The target was an XRE family transcriptional regulator.

Target sequence: MSTIILMEPRRAADCGQQLKFIAEALNLRQIDLAHVYQIDRQDLGKAYHGQKMIPARCVHAHMLLLELAHRRVTSQEVA

Starting antibody Fv, with heavy (HC) and light (LC) chains each numbered sequentially: VH: QVQLVQSGAEVKKPGASVKVSCKASGYTNLFFLIHWVRQAPGQGLEWVGWIFLYLGSTFYAQKFRGRVTMTRDTSISTAYMELSRLRSDDTAVYYCARLPGGKGKGDGSKLPWGRGTLVTVSS VL: QAVLTQPPSVSGAPGQRVTISCTGSSSNFGAGAKVHWYQQLPGTAPKLLIYEDSNRPSGVPDRFSGSKSGTSASLAITGLQAEDEADYYCQSWDKSSNTIVFGGGTQLTVL

Predicted starting complex, target first:
């Protein structure tokens, strides 16, 4: 039941797509994401717009947030 | 304003595959599920599965696992359902639809159904 | 594979009230899943009639109403009209299988 989009990003464009989805699904602003990943807002902004990969040290947190965001949107359960 | 526009009718032989499309028109984002539901002639509605249009993740009814593949193309806001190894009892109208969630996440007027795609499987 | 149970057919005369039942189970209605109702006129796609147990989408007349209690749900149609002659489906979500489930459908005949 998984898709390519739920895998570790290999391209900056895929990373940007994933970050936009996380932000929308979890109601997070770019500044909130920068705080979660512990990177400055400018670098987060570049990643968010598909211009740059997130740092490798952030990938574990990124994949957890992606799974959480995916579950929130696809869940049929009461919120 | 919002609508789901489906591809035209298909005639196939047993053993072939069919791929039906469903364009989601008028939406500002793709953060929703497209469900596929089929209806054999004179029969009830049968849920096939869903695809999350933005990310392409899927969930299939047990009956169709191994034969159905759902994909999408976000650049044209289109979902696809492919059913393989067709047999005569796959003859049905295949609908794409938005369905209410467990608690409902919007008003009911923005949950359209496509007009359906008739797939006929005959020898 | 979870299923919702509906009577195969119901009938009523114009102006009368009819009800269509939909019976679920502990894994759907009993787990708090909502019920939705669809009207399907001959040769057309289903149309959402009632959502989240009892809400009407804009444009659906108030003579259509829904309710749910325990593992049972009901669609009521008052002031029955000839154009109400259609198939009616209930639909929910089954928690145990995480699937969408439909009732078998009820053919309403207006006498």
């Amino acid at each position: 039941m998984s898709t390519i989009i739920l895998m570790e990003p290999r391209r900056a464009a895929d990373c940007g797509q994933q970050l936009k989805f996380i932000a929308e699904a979890l109601n997070l602003r770019q500044i909130d994401l920068a705080h979660v990943y512990q990177i400055d807002r400018q670098d987060l902004g570049k990643a968010y717009h598909g211009q740059k990969m997130i740092p490798a040290r952030c990938v574990h947190a990124h994949m957890l947030l992606l799974e959480l965001a995916h579950r929130r949107v696809t869940s049929q359960e009461v919120a | 304003q919002v609508q789901l526009v489906q591809s035209g009718a298909e005639v196939k032989k047993p053993g072939a595959s069919v791929k039906v499309s469903c364009k989601a028109s008028g939406y500002t984002n793709l953060f929703f599920l497209i469900h596929w539901v089929r209806q054999a002639p004179g029969q009830g509605l049968e849920w096939v599965g869903w695809i999350f249009l933005y990310l392409g993740s899927t969930f299939y009814a047990q009956k169709f696992r191994g034969r159905v593949t759902m994909t999408r193309d976000t650049s044209i806001s289109t979902a696809y359902m492919e059913l393989s190894r067709l047999r005569s009892d796959d003859t049905a109208v295949y609908y794409c639809a938005r369905l209410p969630g467990g608690k409902g996440k919007g008003d009911g007027s923005k949950l359209p159904w496509g007009r359906g795609t008739l797939v006929t499987v005959s020898s | 594979q979870a299923v919702l149970t509906q009577p195969p057919s119901v009938s009523g005369a114009p102006g009368q009230r009819v009800t269509i039942s939909c019976t679920g189970s502990s894994s759907n209605f009993g787990a708090g899943a909502k019920v939705h109702w669809y009207q399907q006129l001959p040769g057309t796609a289903p149309k959402l009639l009632i959502y989240e147990d009892s809400n009407r989408p804009s444009g659906v007349p108030d003579r259509f109403s829904g309710s749910k209690s325990g593992t049972s749900a009901s669609l009521a149609i008052t002031g029955l009209q000839a154009e109400d002659e259609a198939d009616y489906y209930c639909q929910s979500w089954d928690k145990s299988s995480n699937t969408i489930v439909f009732g078998g459908g009820t053919q309403l005949t207006v006498l």

All structures and outcomes were computed rather than measured, with each swap's effect inferred from the predicted interface.

## Trial 1: HC Leu33 and Gly56

Together, HC Leu33→Gln in CDR-H1 and HC Gly56→Leu in CDR-H2 were predicted to weaken binding relative to the starting parent. HC Leu33 had grazed target Thr74, while HC Gly56 had no consistent contact. The variant could not be placed reliably, leaving each swap's role unclear.

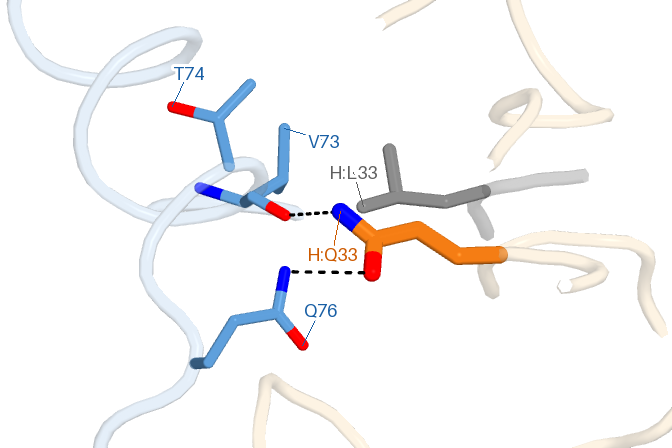
HC Leu33→Gln near target Val73, Thr74 and Gln76, with the old side chain gray, the new one orange and target residues blue. Dashes in these pictures mark polar contacts in a single prediction; some don't hold up in repeat predictions, and the text doesn't count them.

## Trial 2: HC Gly56

HC Gly56→Leu alone was expected to reduce affinity, and it gave no dependable pose. Since glycine made no lasting contact, the loop may need its small size or backbone freedom. This swap could have accounted for the previous loss.

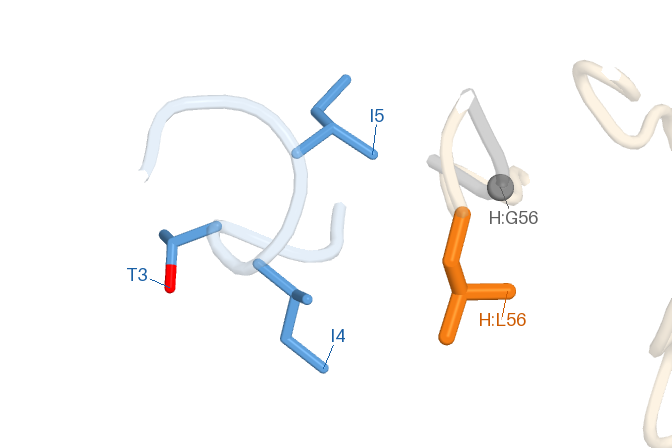
HC Gly56→Leu near target Thr3, Ile4 and Ile5.

## Trial 3: LC Trp93

LC Trp93→Asn in CDR-L3 brought a predicted gain and was carried forward. Tryptophan had found no stable partner, and the smaller, polar asparagine only brushed target Val78, too little to explain the improvement.

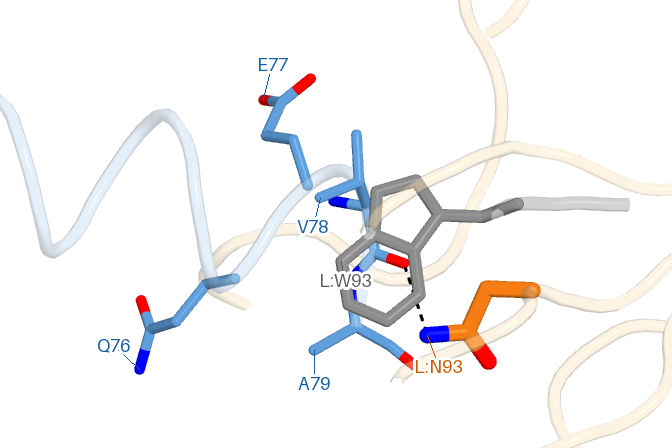
LC Trp93→Asn near target Gln76, Glu77, Val78 and Ala79.

## Trial 4: HC Phe31 and Leu55

With HC Phe31→Asn and HC Leu55→Tyr, the Fv was predicted to bind far worse. In the parent, the CDR-H1 phenylalanine lay against target Lys20, Phe21 and Glu24, and the CDR-H2 leucine against target His70. The variant's pose was uncertain. Lost nonpolar surface or crowding by tyrosine could have been responsible.

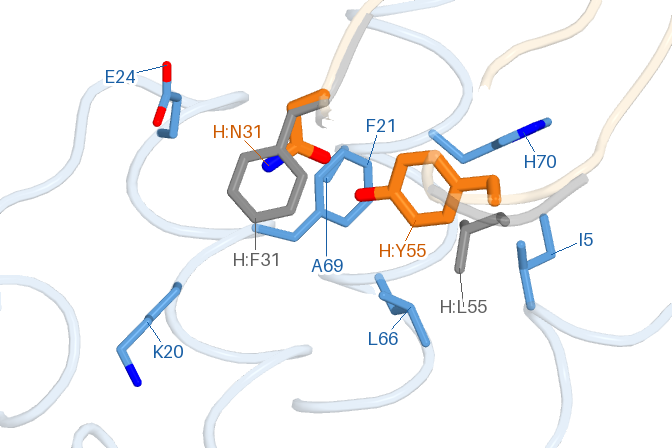
HC Phe31→Asn and HC Leu55→Tyr laid onto the parent's pose, near target Lys20, Phe21, Glu24 and His70.

## Trial 5: HC Gly104

HC Gly104→Lys in CDR-H3 was expected to enhance affinity and became part of the parent. Where glycine had no regular contact, lysine just reached target Glu24, suggesting some charge attraction. Elsewhere, HC Thr58 gained a hydrogen bond to target Ser2, so the benefit may have been partly indirect.

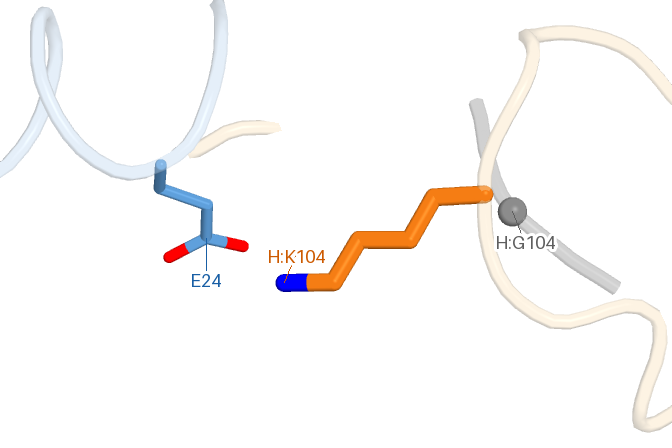
HC Gly104→Lys near target Glu24.

## Trial 6: HC Trp50

A predicted loss followed HC Trp50→Leu in CDR-H2. Tryptophan had rested against target Met1 and Thr74, whereas leucine held no contact. The broad indole ring probably spanned a distance that the smaller side chain could not.

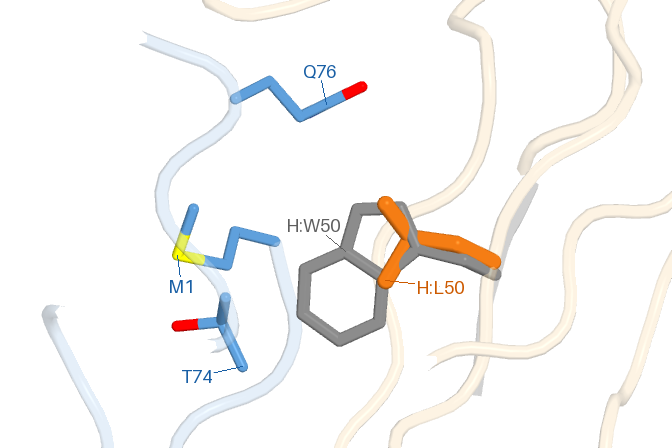
HC Trp50→Leu near target Met1, Thr74 and Gln76.

## Trial 7: HC Phe52 and LC Asn98

Pairing HC Phe52→Trp in CDR-H2 with LC Asn98→Ser in CDR-L3 was predicted to weaken binding greatly. The phenylalanine had nestled among target Phe21, His70 and Val73, while the asparagine had no persistent partner. No reliable pose emerged, and this trial could not separate the swaps.

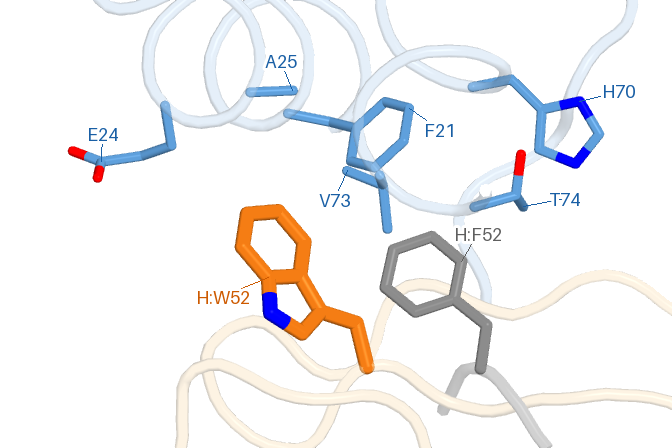
HC Phe52→Trp near target Phe21, His70, Val73 and Thr74.

## Trial 8: HC Phe59

HC Phe59→Trp in CDR-H2 left predicted affinity about the same and was not kept. Either ring leaned on target Met1. Neither the larger surface nor a new contact between HC Leu33 and target Val73 brought a net advantage.

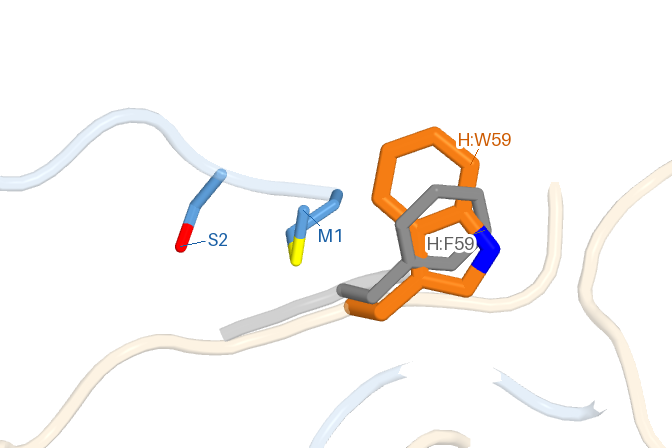
HC Phe59→Trp beside target Met1 and Ser2.

## Trial 9: HC Tyr54

HC Tyr54→Ile in CDR-H2 was expected to reduce affinity sharply. Tyrosine had packed against target Phe21, but isoleucine only skimmed target Gln17, and the pose moved. HC Leu55 picked up target Leu6 and Leu66, while HC Trp50 left target Met1. Hydrogen bonds from HC Asn29 to target Glu24 and between the backbones of HC Thr58 and target Ser2 disappeared. A flat ring here may therefore help seat the whole interface.

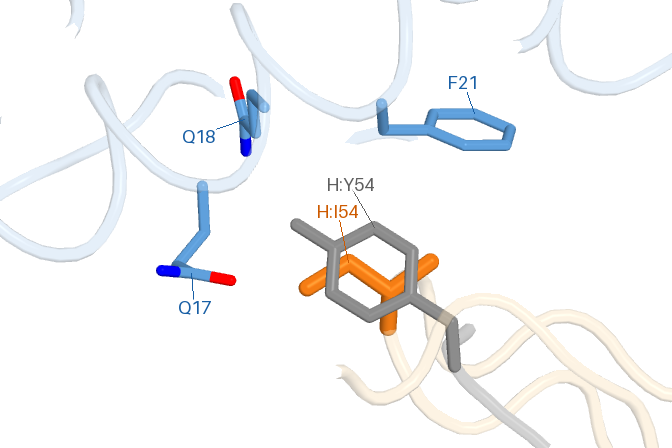
HC Tyr54→Ile near target Gln17, Gln18 and Phe21.

## Trial 10: LC Asn98

LC Asn98→Asp produced a large predicted loss, with no trustworthy pose. Asparagine had not engaged the target consistently, so contacts did not explain it. Aspartate adds a negative charge and removes a hydrogen-bond donor, either of which might have unsettled CDR-L3.

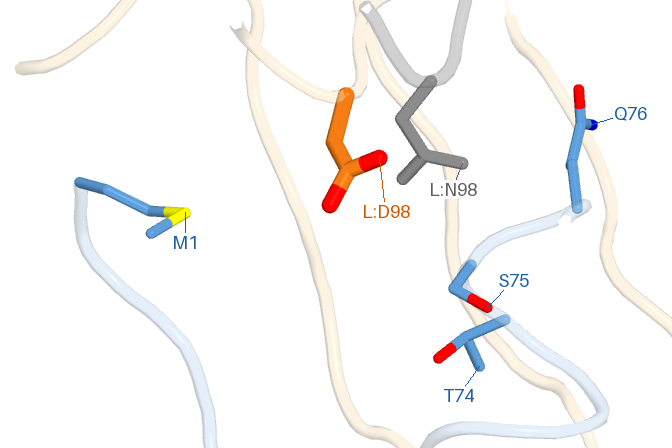
LC Asn98→Asp near target Met1, Thr74, Ser75 and Gln76.

## Trial 11: HC Tyr54 and LC Asn93

HC Tyr54→Phe with LC Asn93→Tyr was predicted to strengthen binding, and both swaps entered the parent. Phenylalanine kept the ring contact with target Phe21 and added target Gln17 and Gln18. The LC tyrosine lay against target Val78 and Ala79, where asparagine had by then no stable contact. HC Phe52 also gained target Thr74. Broader packing plausibly helped, but neither swap could be credited alone.

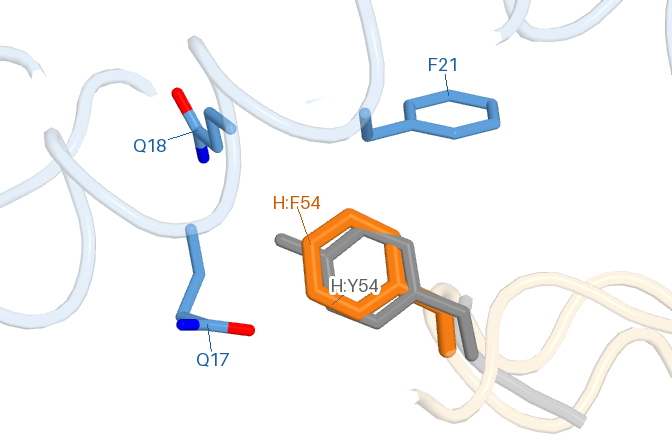
HC Tyr54→Phe near target Gln17, Gln18 and Phe21.

## Trial 12: HC Phe54 and Gly101

The variant carrying HC Phe54→Asn and HC Gly101→Leu was predicted to bind much worse and could not be positioned with confidence. Asparagine removed the ring that had covered target Gln17, Gln18 and Phe21. The CDR-H3 glycine had lightly touched target Gln76, Glu77 and Ala79, where leucine may not have fitted. Either swap could have caused the loss.

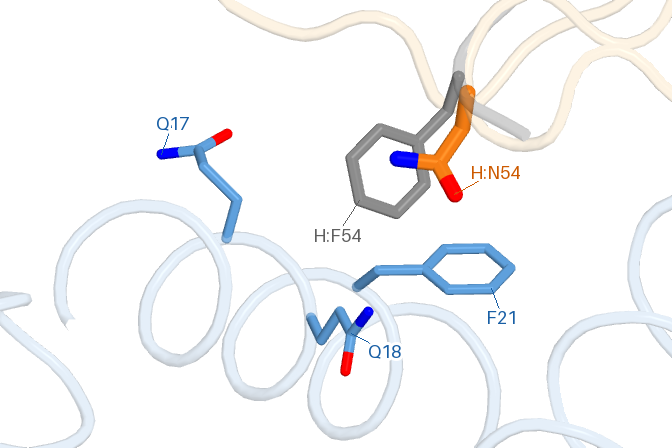
HC Phe54→Asn laid onto the parent's pose, near target Gln17, Gln18 and Phe21.

## Trial 13: HC Leu55 and Leu99

Combining HC Leu55→His with HC Leu99→Ile gave a large predicted loss. Histidine retained leucine's contact with target His70 and added target Ile5 and Leu6, while the CDR-H3 swap lost a faint contact with target Glu77.

The pose also shifted. HC Phe31 gained target Glu24, LC Lys34 gained target Val78, and HC Leu33 moved from target Glu77 to Thr74. However, HC Trp50 lost target Val78 and HC Asn29 lost its hydrogen bond to target Glu24. The new packing apparently could not compensate, though which swap drove the shift remained unknown.

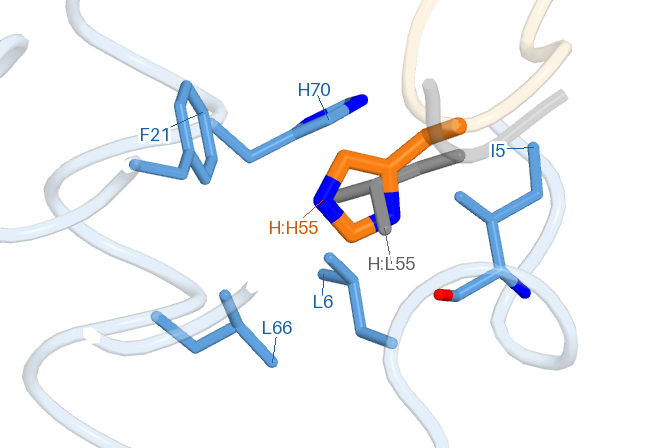
HC Leu55→His near target Ile5, Leu6 and His70.

## Trial 14: HC Phe52

On its own, HC Phe52→Trp was expected to reduce affinity greatly, leaving the pose unresolved. Phenylalanine had fitted among target Phe21, His70, Val73 and Thr74, a space between helices that was probably too tight for indole. This swap might have sufficed for the loss in trial 7.

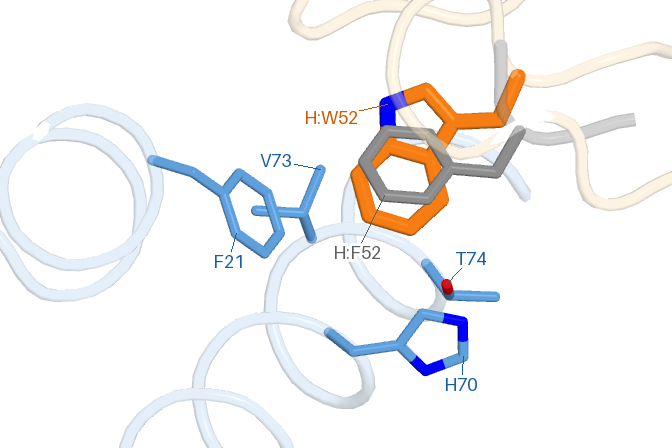
HC Phe52→Trp among target Phe21, His70, Val73 and Thr74.

## Trial 15: HC Ser57

HC Ser57→Gly in CDR-H2 was predicted to weaken binding. Serine had sat against target Ile4 and His70 and hydrogen-bonded to the latter; glycine merely grazed target Ile4. Losing the hydroxyl was a likely cause, perhaps along with a looser loop.

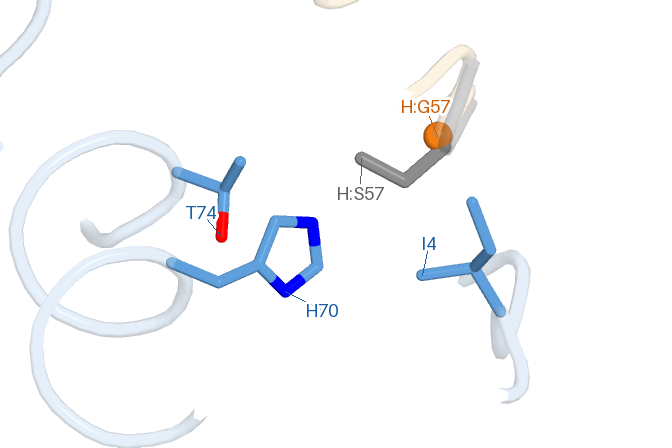
HC Ser57→Gly near target Ile4, His70 and Thr74.

## Trial 16: HC Phe59

Predicted binding was essentially unchanged by HC Phe59→Arg, and the parent stayed. Arginine lay against target Met1 as phenylalanine had, presumably through its aliphatic stem, although LC Tyr93 lost target Ala79. An aromatic ring seemed unnecessary at HC position 59.

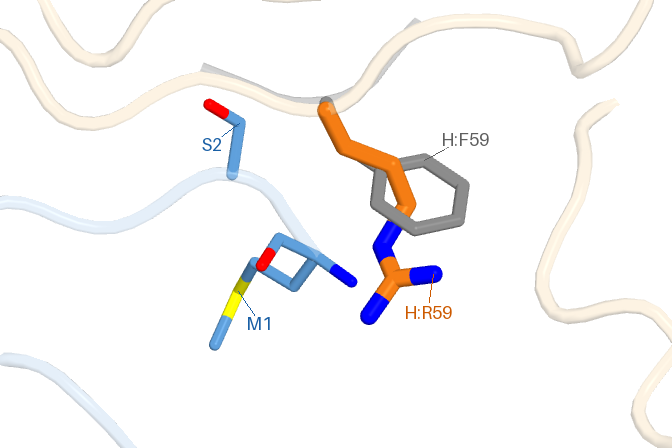
HC Phe59→Arg beside target Met1 and Ser2.

## Trial 17: LC Ala31

LC Ala31→Gly in CDR-L1 was predicted to be neutral and was not adopted. Neither residue maintained a target contact, consistent with a dispensable methyl group.

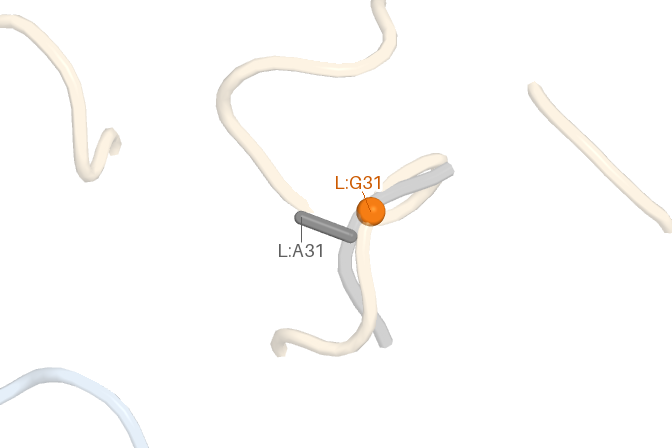
LC Ala31→Gly, with no target residue close enough to be drawn.

## Trial 18: HC Phe31

With HC Phe31→Leu, the Fv was predicted to bind far worse. Phenylalanine had covered target Lys20 and Phe21, while leucine reached only the latter. HC Phe54 lost target Gln18, and hydrogen bonds from HC Asn29 to target Glu24 and HC Thr58 to target Ser2 were lost too. Hydrophobicity alone seemed insufficient without the ring's shape and reach.

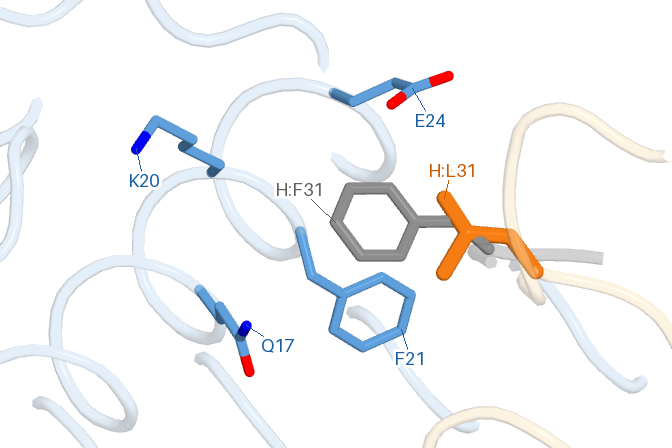
HC Phe31→Leu near target Gln17, Lys20, Phe21 and Glu24.

## What the predictions favored

The best design came from trial 11 and was predicted to bind far better than the start, from which it differed by HC Tyr54→Phe, HC Gly104→Lys and LC Trp93→Tyr.

Final sequence: VH: QVQLVQSGAEVKKPGASVKVSCKASGYTNLFFLIHWVRQAPGQGLEWVGWIFLFLGSTFYAQKFRGRVTMTRDTSISTAYMELSRLRSDDTAVYYCARLPGGKKKGDGSKLPWGRGTLVTVSS VL: QAVLTQPPSVSGAPGQRVTISCTGSSSNFGAGAKVHWYQQLPGTAPKLLIYEDSNRPSGVPDRFSGSKSGTSASLAITGLQAEDEADYYCQSYDKSSNTIVFGGGTQLTVL

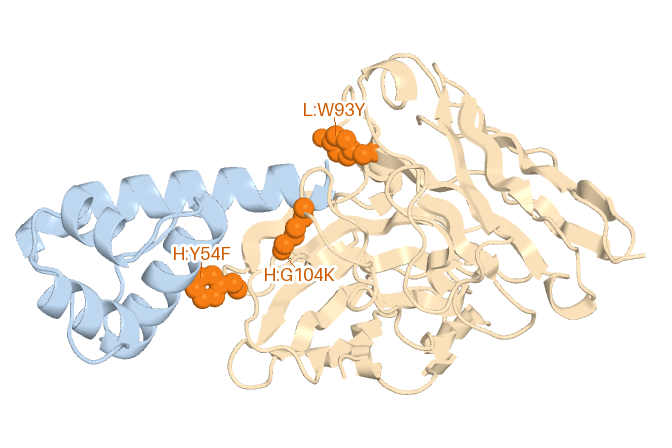
The final complex, with the target pale blue, the binder pale orange and side chains differing from the start as orange spheres.

The confidently modelled interface favored aromatic packing around target Phe21, supplied by HC Phe31, Phe52 and Phe54, with tyrosine also workable at HC position 54. Nearby, the predictions preferred the broad HC Trp50 against target Thr74 and Val78, and the small hydroxyl-bearing HC Ser57 at target His70, which HC Leu55 also contacted.

Hydrogen bonds surrounded this core: HC Asn29 to target Glu24, HC Thr58 to target Ser2, and the HC Gly102 backbone to target Gln76 and Ala79. HC Lys104 was favored near target Glu24. LC Tyr93 covered target Val78 and Ala79, although its contribution was never isolated. HC position 59 accepted phenylalanine, tryptophan or arginine against target Met1.

The predictions argued against replacing the rings at HC positions 31, 50 and 54 with smaller aliphatic side chains, enlarging HC Phe52, or stripping HC Ser57 of its side chain. They also disfavored leucine at HC position 56 and aspartate at LC position 98, even though the original residues there made no lasting contact with the target.